The target is a KOW motif-containing protein from Staphylococcus aureus, possibly one domain of it: LKQMGLKEKRIDVQLEVGEQVRIKSAPFANQVGEVQEIETDKFKLTALVDMFGRETPVEVEFDQIENL

The starting binder is an antibody Fv: VH: QVQLVQSGAEMKKPGSSVKVSCKASGGTYRSYIIDWVRQAPGQGLEWMGGILLVRDKPKYAEKFQGRLTITADRATNTAYMELSSLRFEDTAIYYCARAGTSIDSFGALAYWGQGTLVTVSS VL: DIVMTQSPLSLPVTPGEPASISCRSNQSLPSENAPVGLNWYLQRPGQSPQVLIYFASNRAPGVPDRFSGSGSGTDFTLKISRVEAEDVGVYYCMQIFQEPYTFGPGTKVDIK

Co-folded model of the target and the binder:
């Protein structure tokens, strides 16, 4: 089975600084933020979310966001 | 644990300037908002302005435009405020505060420095 | 600027009794598309302010459940269900909807 040469297709969600993500978690569900820092080894990132006209950093875990 | 440590008390004369530092420790992110809030003796709290470190983008309350400069050094996780043309009524405790970044609380001033007393007297 | 007011300005309390502090803004603070930008702080004697409530009703981590916040629009309330001696200090509301951000004048809570 391993000799097929067909590797398991690995779908990596690659997040880069400058990309947009949507927050899934309450109370700010559906807010969009721009990724500023990524801690891949801790599965979290900091995004800038527009709060009343002020860019505001928020730390979120990868399971709290989705790619746009 | 996040701590904000401010520079020490200052004695200043009218017409001079003061520069107060605020160093964040225990945190590694460079995306902070650092705000400055002052409190005159026996008085309430007054927001002066703040800075988004990652953008190096200060904002000022209109009252302080022209006298207040907020800067940051991202390499050292340190924010600064400088208030010029000091008056007797600028005597106050000056606090730095960092906005919280958790999904539940971001934007609120969650972490406060110990305060820096600035006394303006002749 | 958004002007915040508080009542009462001085609140003598008996330990074990409830307390209630009102905060009002001169403009409605929106809440339709985001949590309302209204926070509460306590400054104990000789200390820096500490956040109690963010977004009108959300208790900050480590804040006892005897503290609760409510309100919308222009009217907001902080309640302490049973005042304890450590609750002495000055309570401030703060709006973060519109720059310049502004605090209420404070409510000084003291033991009778």
């Amino acid at each position: 089975l391993k000799q097929m040469g067909l590797k398991e297709k690995r779908i990596d969600v690659q997040l880069e600084v400058g990309e947009q993500v949507r927050i899934k978690s309450a109370p700010f569900a559906n807010q969009v933020g721009e990724v500023q820092e990524i801690e891949t080894d801790k599965f979290k990132l900091t995004a800038l979310v527009d709060m009343f006209g002020r860019e505001t950093p928020v730390e979120v875990e990868f399971d709290q966001i989705e790619n746009l | 644990q996040v701590q904000l440590v401010q520079s020490g008390a200052e004695m200043k004369k009218p017409g001079s300037s003061v520069k107060v530092s605020c160093k964040a420790s225990g945190g590694t992110y460079r995306s902070y908002i650092i705000d400055w809030v002052r409190q005159a003796p026996g008085q309430g709290l007054e927001w002066m302005g703040g800075i988004l470190l990652v953008r190096d983008k200060p904002k000022y309350a209109e009252k302080f435009q022209g006298r207040l400069t907020i800067t940051a050094d991202r390499a050292t996780n340190t924010a600064y405020m400088e208030l010029s043309s000091l008056r007797f009524e600028d005597t106050a405790i000056y606090y730095c505060a960092r906005a919280g970044t958790s999904i539940d609380s971001f934007g609120a001033l969650a972490y406060w420095g110990q305060g820096t007393l600035v006394t303006v007297s002749s | 600027d958004i002007v915040m007011t508080q009542s009462p300005l001085s609140l003598p309390v008996t330990p074990g009794e409830p307390a209630s502090i009102s905060c009002r803004s001169n403009q409605s603070l929106p809440s339709e598309n985001a949590p309302v930008g209204l926070n509460w702080y306590l400054q104990r004697p000789g200390q820096s302010p500490q956040v109690l409530i963010y977004f009108a009703s959300n208790r900050a981590p480590g804040v006892p459940d005897r503290f609760s916040g409510s309100g919308s629009g222009t009217d907001f309330t902080l309640k302490i269900s049973r005042v304890e001696a450590e609750d002495v200090g000055v309570y401030y509301c703060m709006q973060i909807f519109q720059e310049p951000y502004t605090f209420g004048p404070g409510t000084k809570v003291d033991i009778k």

The site combines a hydrophobic patch around Phe28, Met51 and Phe52 with strands carrying Arg54 and the acidic Glu34, Glu37, Glu39, Glu55 and Glu59. Target residues have no prefix, while H: and L: mark the binder's heavy and light chains, each numbered sequentially. All structures and outcomes here are computed predictions, not measurements. Each variant is made from, and compared with, the best design so far, called the incumbent.

## Variant 1

Is changing H:Ser31 to Asn, H:Asp35 to Ala, H:Ile51 to Leu and L:Pro35 to Asn likely to harm binding? Yes, it is predicted to be harmful. H:Ala35 cannot keep the aspartate's salt bridge to Arg54, and H:Leu51 makes no steady contact. H:Asn31 hydrogen-bonds to Glu37 and L:Asn35 to the Pro27 backbone, but these bonds may not make up for the lost charge pair.

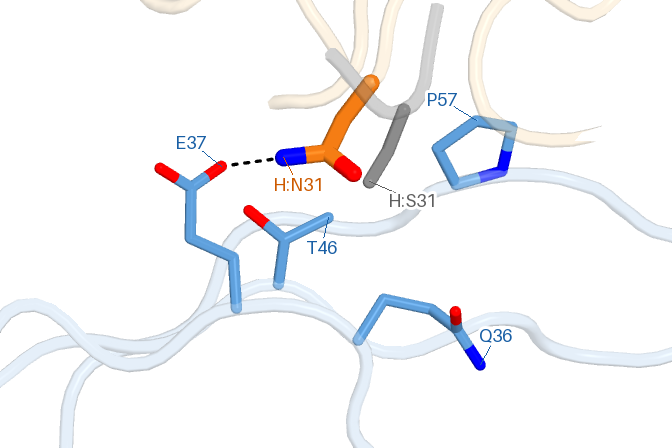
H:Ser31 (gray) to Asn (orange), with target residues Gln36, Glu37, Thr46 and Pro57 in blue. The close-ups each come from a single predicted structure, whose polar contacts are dashed; the text counts only contacts that most of the models share.

## Variant 2

What's the likely effect of H:Tyr29 to Arg, H:Tyr32 to Ile, H:Ile33 to Val and L:Gly37 to Tyr? A predicted loss in binding. H:Arg29 forms salt bridges with Glu39 and Glu59, L:Tyr37 rests on Met51 and Phe52, and H:Ile32 stays peripheral. However, the shorter H:Val33 keeps Pro57 while losing Arg54 and Thr56, which may offset those additions.

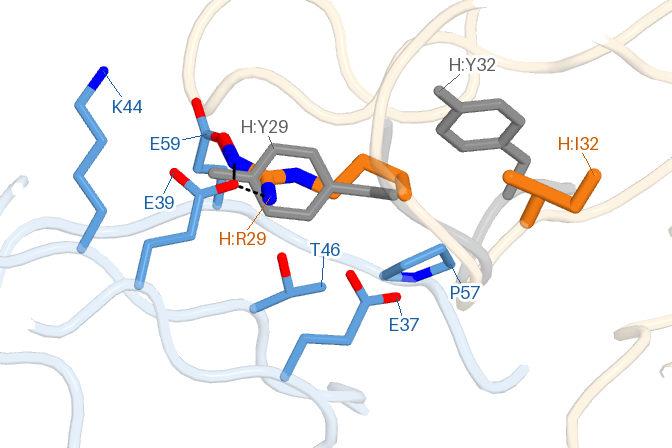
H:Tyr29 to Arg and H:Tyr32 to Ile, with Glu37, Glu39, Pro57 and Glu59.

## Variant 3

Can you tell whether H:Tyr32 to Ser, H:Ile33 to Thr, H:Leu52 to Phe and H:Ser102 to Phe improve or worsen binding? They are predicted to worsen it greatly. No reliable bound arrangement emerges, so the new contacts are unknown. In the incumbent, H:Ile33 and H:Leu52 both lie against Pro57, and making one polar and the other bulkier may spoil that fit.

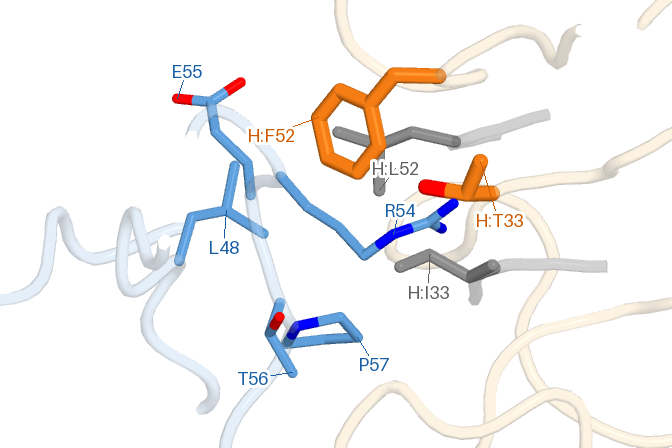
H:Leu52 to Phe and H:Ile33 to Thr, with Leu48, Arg54, Thr56 and Pro57.

## Variant 4

Would H:Asp35 to Ile and L:Phe55 to Leu compromise the binder's hold? Yes, the predicted loss is large. The binder can no longer be placed with confidence. Isoleucine lacks the charge that pairs with Arg54, and leucine lacks the ring that meets Phe28 and Met51, so either could contribute.

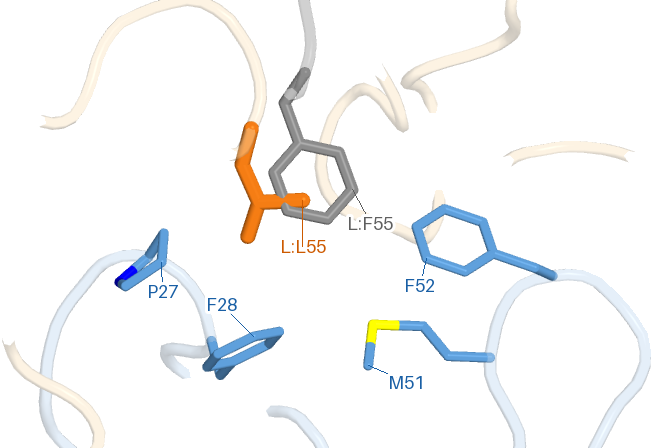
L:Phe55 to Leu, with Pro27, Phe28, Met51 and Phe52.

## Variant 5

Is L:Phe55 to Tyr likely to harm binding? No, it is predicted to help, and this variant becomes the incumbent. Tyrosine keeps an aromatic ring against Phe28 but gives up Met51, and its hydroxyl finds no evident target partner. The gain belongs to this single change, although the contacts do not explain it.

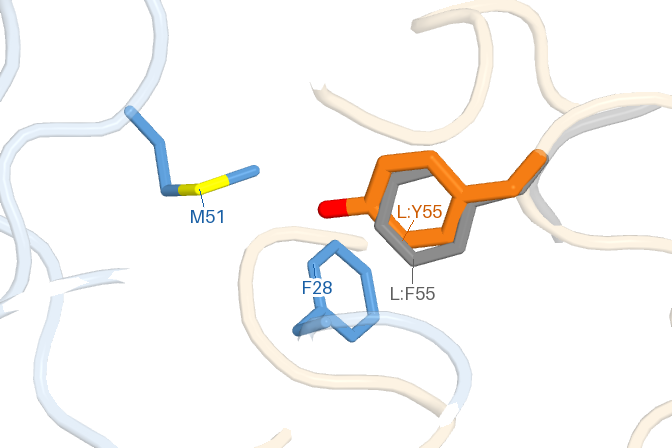
L:Phe55 to Tyr, with Phe28 and Met51.

## Variant 6

What's the likely effect of L:Pro30 to Asn and L:Tyr55 to Phe? Binding is expected to weaken. L:Phe55 recovers Met51, but H:Thr101 loses a hydrogen bond and packing with Glu59. Neither L:Pro30 nor its replacement steadily touches the target. The result fits a preference for L:Tyr55, though removing a proline could also loosen its loop.

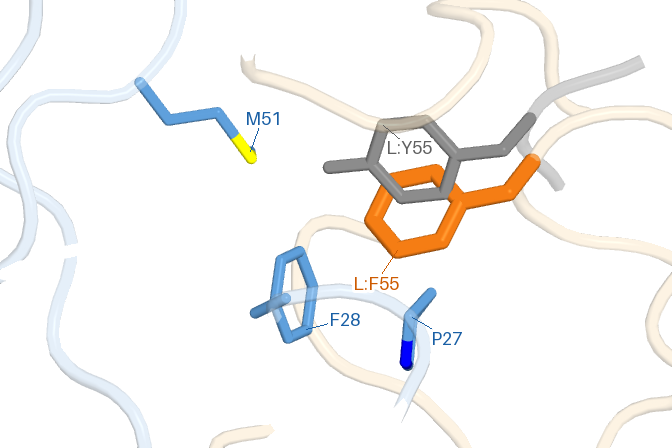
L:Tyr55 to Phe, with Pro27, Phe28 and Met51.

## Variant 7

Does H:Phe106 to Leu improve or worsen binding? Neither; the prediction is neutral, and the incumbent stays. In the third heavy-chain binding loop, CDR-H3, leucine keeps Phe28, Thr56 and Val58 while trading Val49 and Met51 for Phe52. This hydrophobic spot apparently does not require a ring.

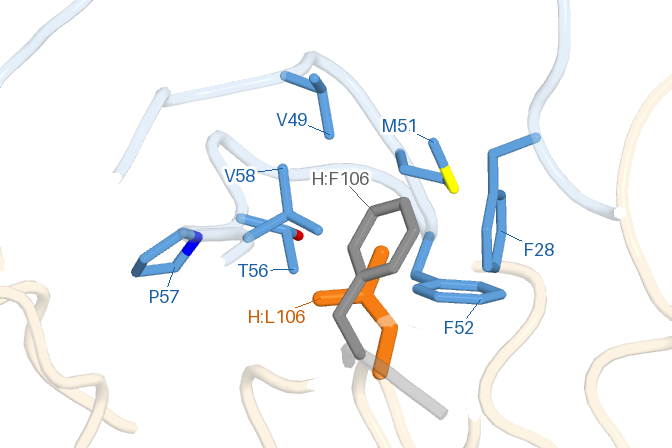
H:Phe106 to Leu, with Phe28, Val49, Met51, Phe52, Thr56 and Val58.

## Variant 8

Would H:Thr101 to Val compromise the hold? Unlikely; the modelled hold stays about the same, and the change is not kept. Replacing the hydroxyl with a methyl costs one hydrogen bond to Glu59, and the Pro57 contact also goes. The bond between the binder's backbone and that of Glu59 survives, and may matter more.

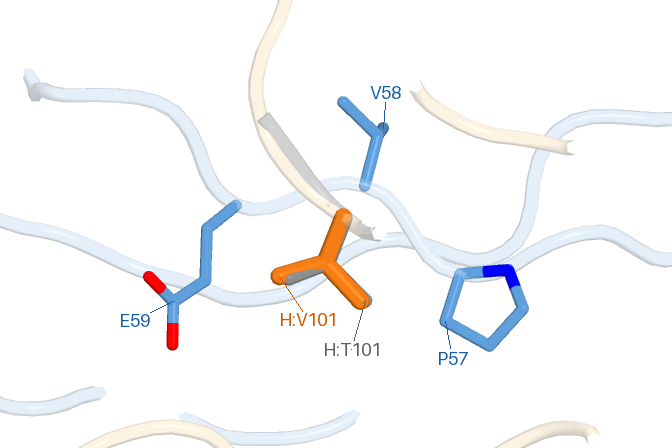
H:Thr101 to Val, with Pro57, Val58 and Glu59.

## Variant 9

Are H:Tyr29 to Ser and H:Phe106 to Met likely to harm binding? No, a benefit is predicted, and both carry forward. H:Tyr29 has no steady contact in the incumbent, whereas the small serine hydrogen-bonds to Glu37 and touches Glu59. H:Arg30 and H:Ser31 also gain backbone hydrogen bonds to Glu37. Flexible H:Met106 preserves the phenylalanine's contacts. A closer fit of CDR-H1 against Glu37 is a plausible cause, but neither change is tested alone.

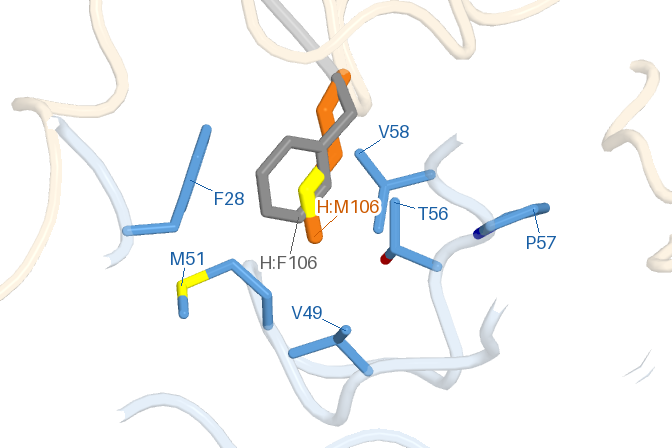
H:Phe106 to Met, with Phe28, Val49, Met51, Thr56 and Val58.

## Variant 10

What's the likely effect of L:Pro30 to Ser and L:Ala34 to Asn? A loss in computed binding. L:Asn34 exchanges alanine's nonpolar contact with Met51 for a hydrogen bond to Gln31, and H:Met106 loses Val49. A bond that competes with water may be a poor return for that packing. L:Ser30 makes no steady contact, though losing the proline could again affect the loop.

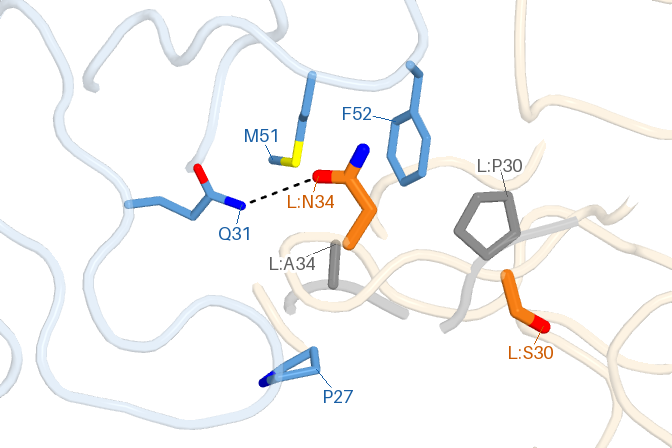
L:Ala34 to Asn and L:Pro30 to Ser, with Pro27, Gln31, Met51 and Phe52.

## Variant 11

Can you tell whether H:Ile103 to Tyr and H:Met106 to Phe improve or worsen binding? They worsen predicted binding sharply. H:Tyr103 leaves the isoleucine's partners, Ser25 and Phe28, for Pro27, Val60 and Gln64, while H:Phe106 loses Val49. Two large rings may crowd each other here, or the hydroxyl may suit this largely nonpolar surface poorly.

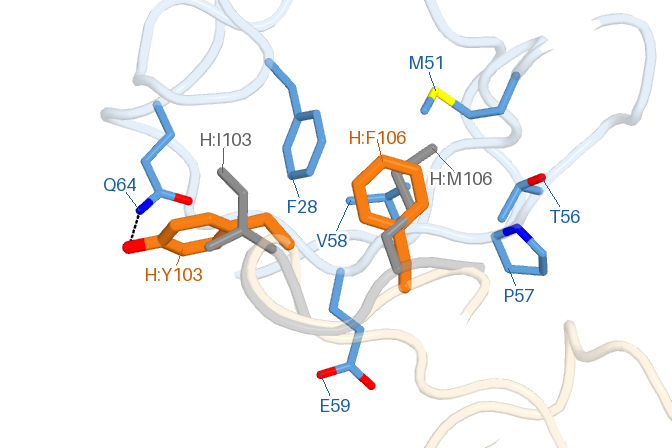
H:Ile103 to Tyr and H:Met106 to Phe, with Phe28, Met51, Val58 and Gln64.

## Variant 12

Would H:Gly100 to Ser, H:Ile103 to Phe, L:Ala60 to Phe and L:Glu99 to Leu compromise the hold? Unlikely; it is predicted to tighten, and all four changes enter the incumbent. H:Phe103 keeps Ser25 and Phe28 and spreads onto Ile23, Ala26, Pro27, Val58, Val60 and Gln64. L:Leu99 settles against Arg54, which the glutamate only grazes. H:Ser100 still just brushes Pro57, and L:Phe60 has no steady contact. The broad nonpolar packing of H:Phe103 is an appealing explanation, but its share cannot be separated from the others.

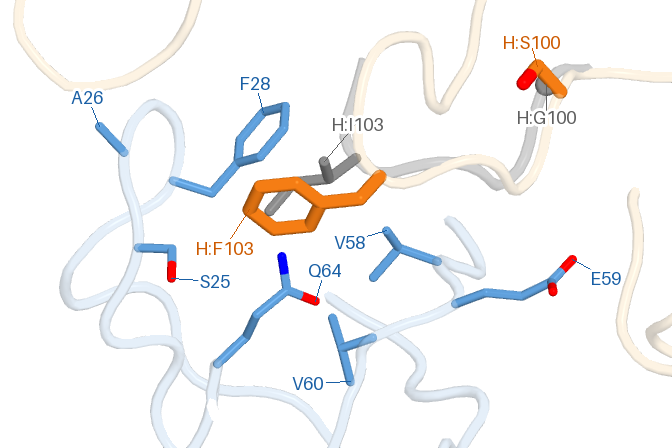
H:Ile103 to Phe and H:Gly100 to Ser, with Ser25, Ala26, Phe28, Val58, Val60 and Gln64.

## Variant 13

Is H:Thr28 to Tyr likely to harm binding? No, it is predicted to be neutral, and the incumbent stands. Threonine's hydrogen bond to Glu59 disappears, and the tyrosine merely skims Glu37, Glu39, Lys42 and Lys44. That bond seems dispensable.

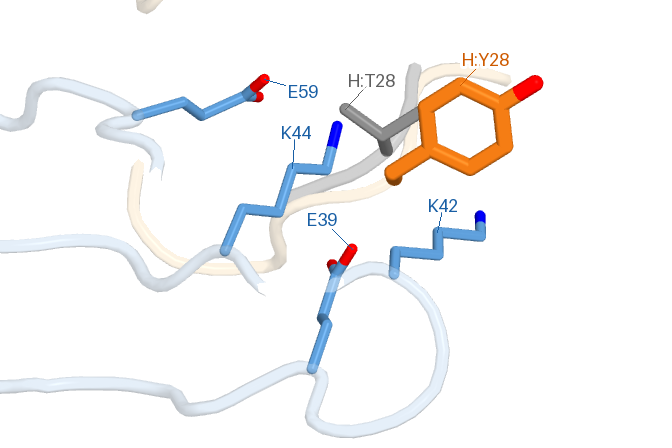
H:Thr28 to Tyr, with Glu39, Lys42, Lys44 and Glu59.

## Variant 14

What's the likely effect of H:Ser31 to Gln and H:Arg55 to Asn? Weaker binding is predicted. Short, neutral H:Asn55 loses the salt bridges to Glu34 and Glu55. The longer H:Gln31 lies against Glu37 and Thr46 without serine's hydrogen bonds, and H:Ser29 loses its bonds to both. Each change removes polar pairing with the acidic strands, so both may contribute.

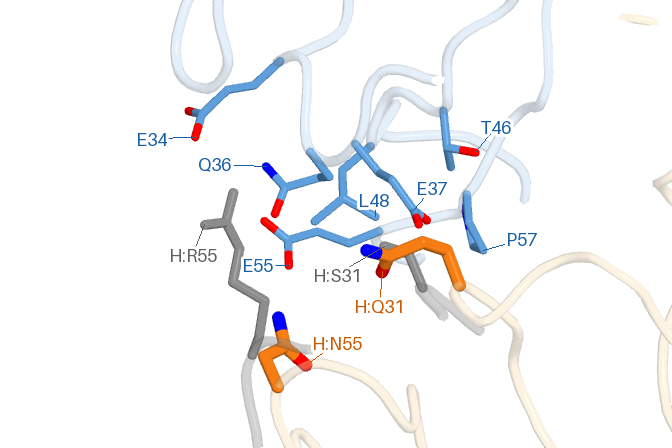
H:Ser31 to Gln and H:Arg55 to Asn, with Glu34, Glu37, Thr46, Leu48 and Glu55.

## Variant 15

Do H:Arg30 to Gln, H:Thr101 to Leu, H:Gly107 to Arg and L:Pro35 to Met improve or worsen binding? They make modelled binding far worse. H:Gln30 and H:Leu101 keep their backbone bonds, and L:Met35 adds Met51, but Glu59 loses hydrogen bonds from H:Thr28 and the H:Thr101 side chain. H:Arg107 presses on Phe52 and Thr56, which glycine hardly reaches. Bulk and charge beside the hydrophobic patch may be costly, as may losing a glycine and a proline that shape loops.

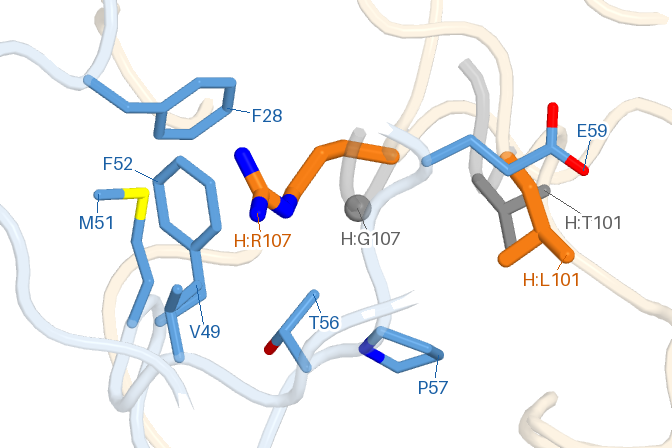
H:Thr101 to Leu and H:Gly107 to Arg, with Phe52, Thr56, Pro57 and Glu59.

## Variant 16

Would H:Asp35 to Thr compromise the hold? Yes, it is expected to loosen. The salt bridge to Arg54 vanishes with no steady contact in its place, and L:Leu99 also leaves Arg54. This single change supports what the mixed variants with alanine and isoleucine only suggest: the position seems to need a negative charge.

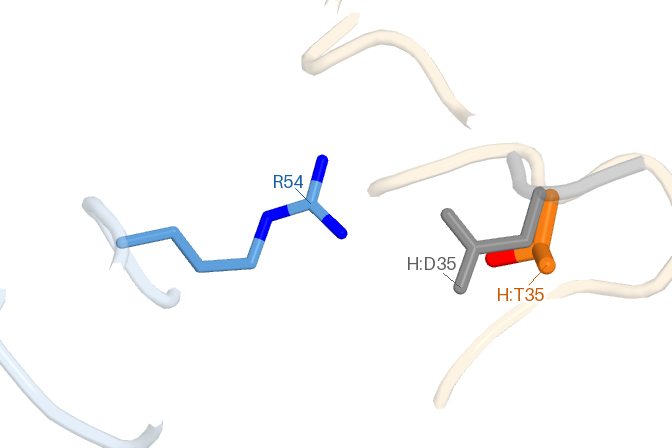
H:Asp35 to Thr, with Arg54.

## Variant 17

Are L:Phe97 to Tyr and L:Leu99 to His likely to harm binding? No, the prediction hardly moves, and neither is kept. L:Tyr97 remains at the fringe of Phe52 and Gly53, while L:His99 leans on Arg54 as leucine does. That contact appears to tolerate quite different side chains.

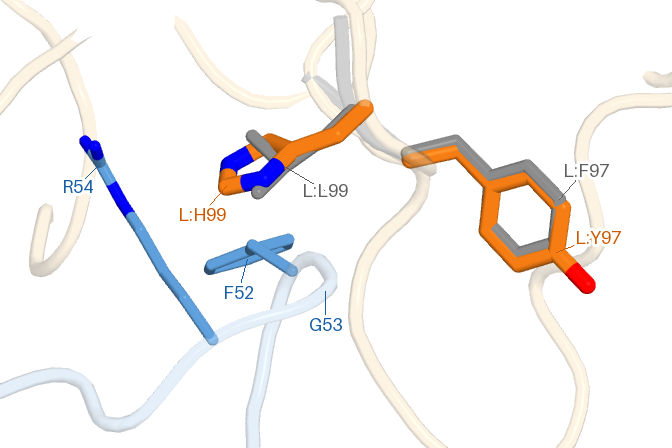
L:Leu99 to His and L:Phe97 to Tyr, with Phe52, Gly53 and Arg54.

## Variant 18

What's the likely effect of L:Phe97 to Trp? No real change in predicted binding, so the incumbent remains. Even the larger ring only brushes Phe52 and Gly53, suggesting that extra bulk here finds little target surface to cover.

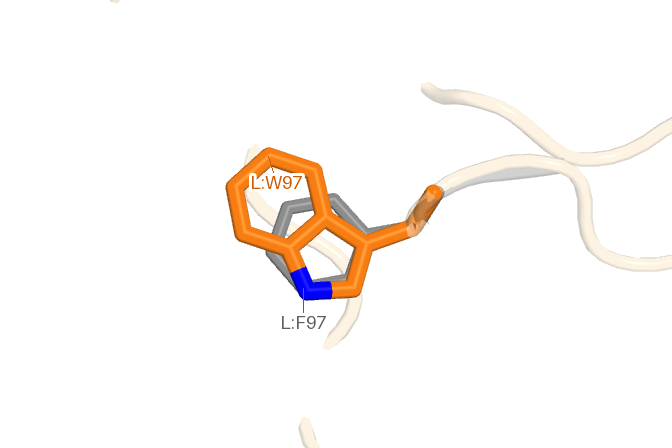
L:Phe97 to Trp, with no target residue close enough to be drawn.

## What the target favors

The best design is variant 12: VH: QVQLVQSGAEMKKPGSSVKVSCKASGGTSRSYIIDWVRQAPGQGLEWMGGILLVRDKPKYAEKFQGRLTITADRATNTAYMELSSLRFEDTAIYYCARASTSFDSMGALAYWGQGTLVTVSS VL: DIVMTQSPLSLPVTPGEPASISCRSNQSLPSENAPVGLNWYLQRPGQSPQVLIYYASNRFPGVPDRFSGSGSGTDFTLKISRVEAEDVGVYYCMQIFQLPYTFGPGTKVDIK

It carries H:Tyr29 to Ser, H:Gly100 to Ser, H:Ile103 to Phe, H:Phe106 to Met, L:Phe55 to Tyr, L:Ala60 to Phe and L:Glu99 to Leu. Its interface is modelled with confidence, and its predicted binding is far better than that of the starting design.

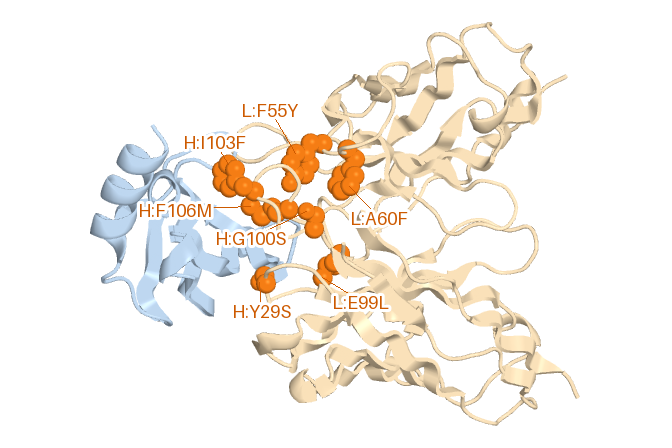
The final complex, with the target pale blue, the binder pale orange and side chains that differ from the start as orange spheres.

The predictions favor a binder that covers the hydrophobic patch around Phe28, Met51 and Val58 with a nonpolar ring at H:103, a hydrophobic side chain such as methionine at H:106, and tyrosine at L:55. Around that patch they favor matched charges, with H:Asp35 facing Arg54 and H:Arg55 facing Glu34 and Glu55. Small polar residues at H:29 and H:31 suit Glu37, the backbone at H:101 pairs with Glu59, and aliphatic H:Ile33 and H:Leu52 cover Pro57. The preferences for L:Tyr55 and H:Asp35 rest on single changes; the others are inferred from contacts and combined changes.

The predictions disfavor removing those salt bridges. They also go against combinations that put arginine at H:107, pair H:Tyr103 with H:Phe106, or replace L:Pro30, L:Ala34 or L:Pro35. Larger rings at the margins, at H:28 and L:97, are tolerated but bring no predicted gain.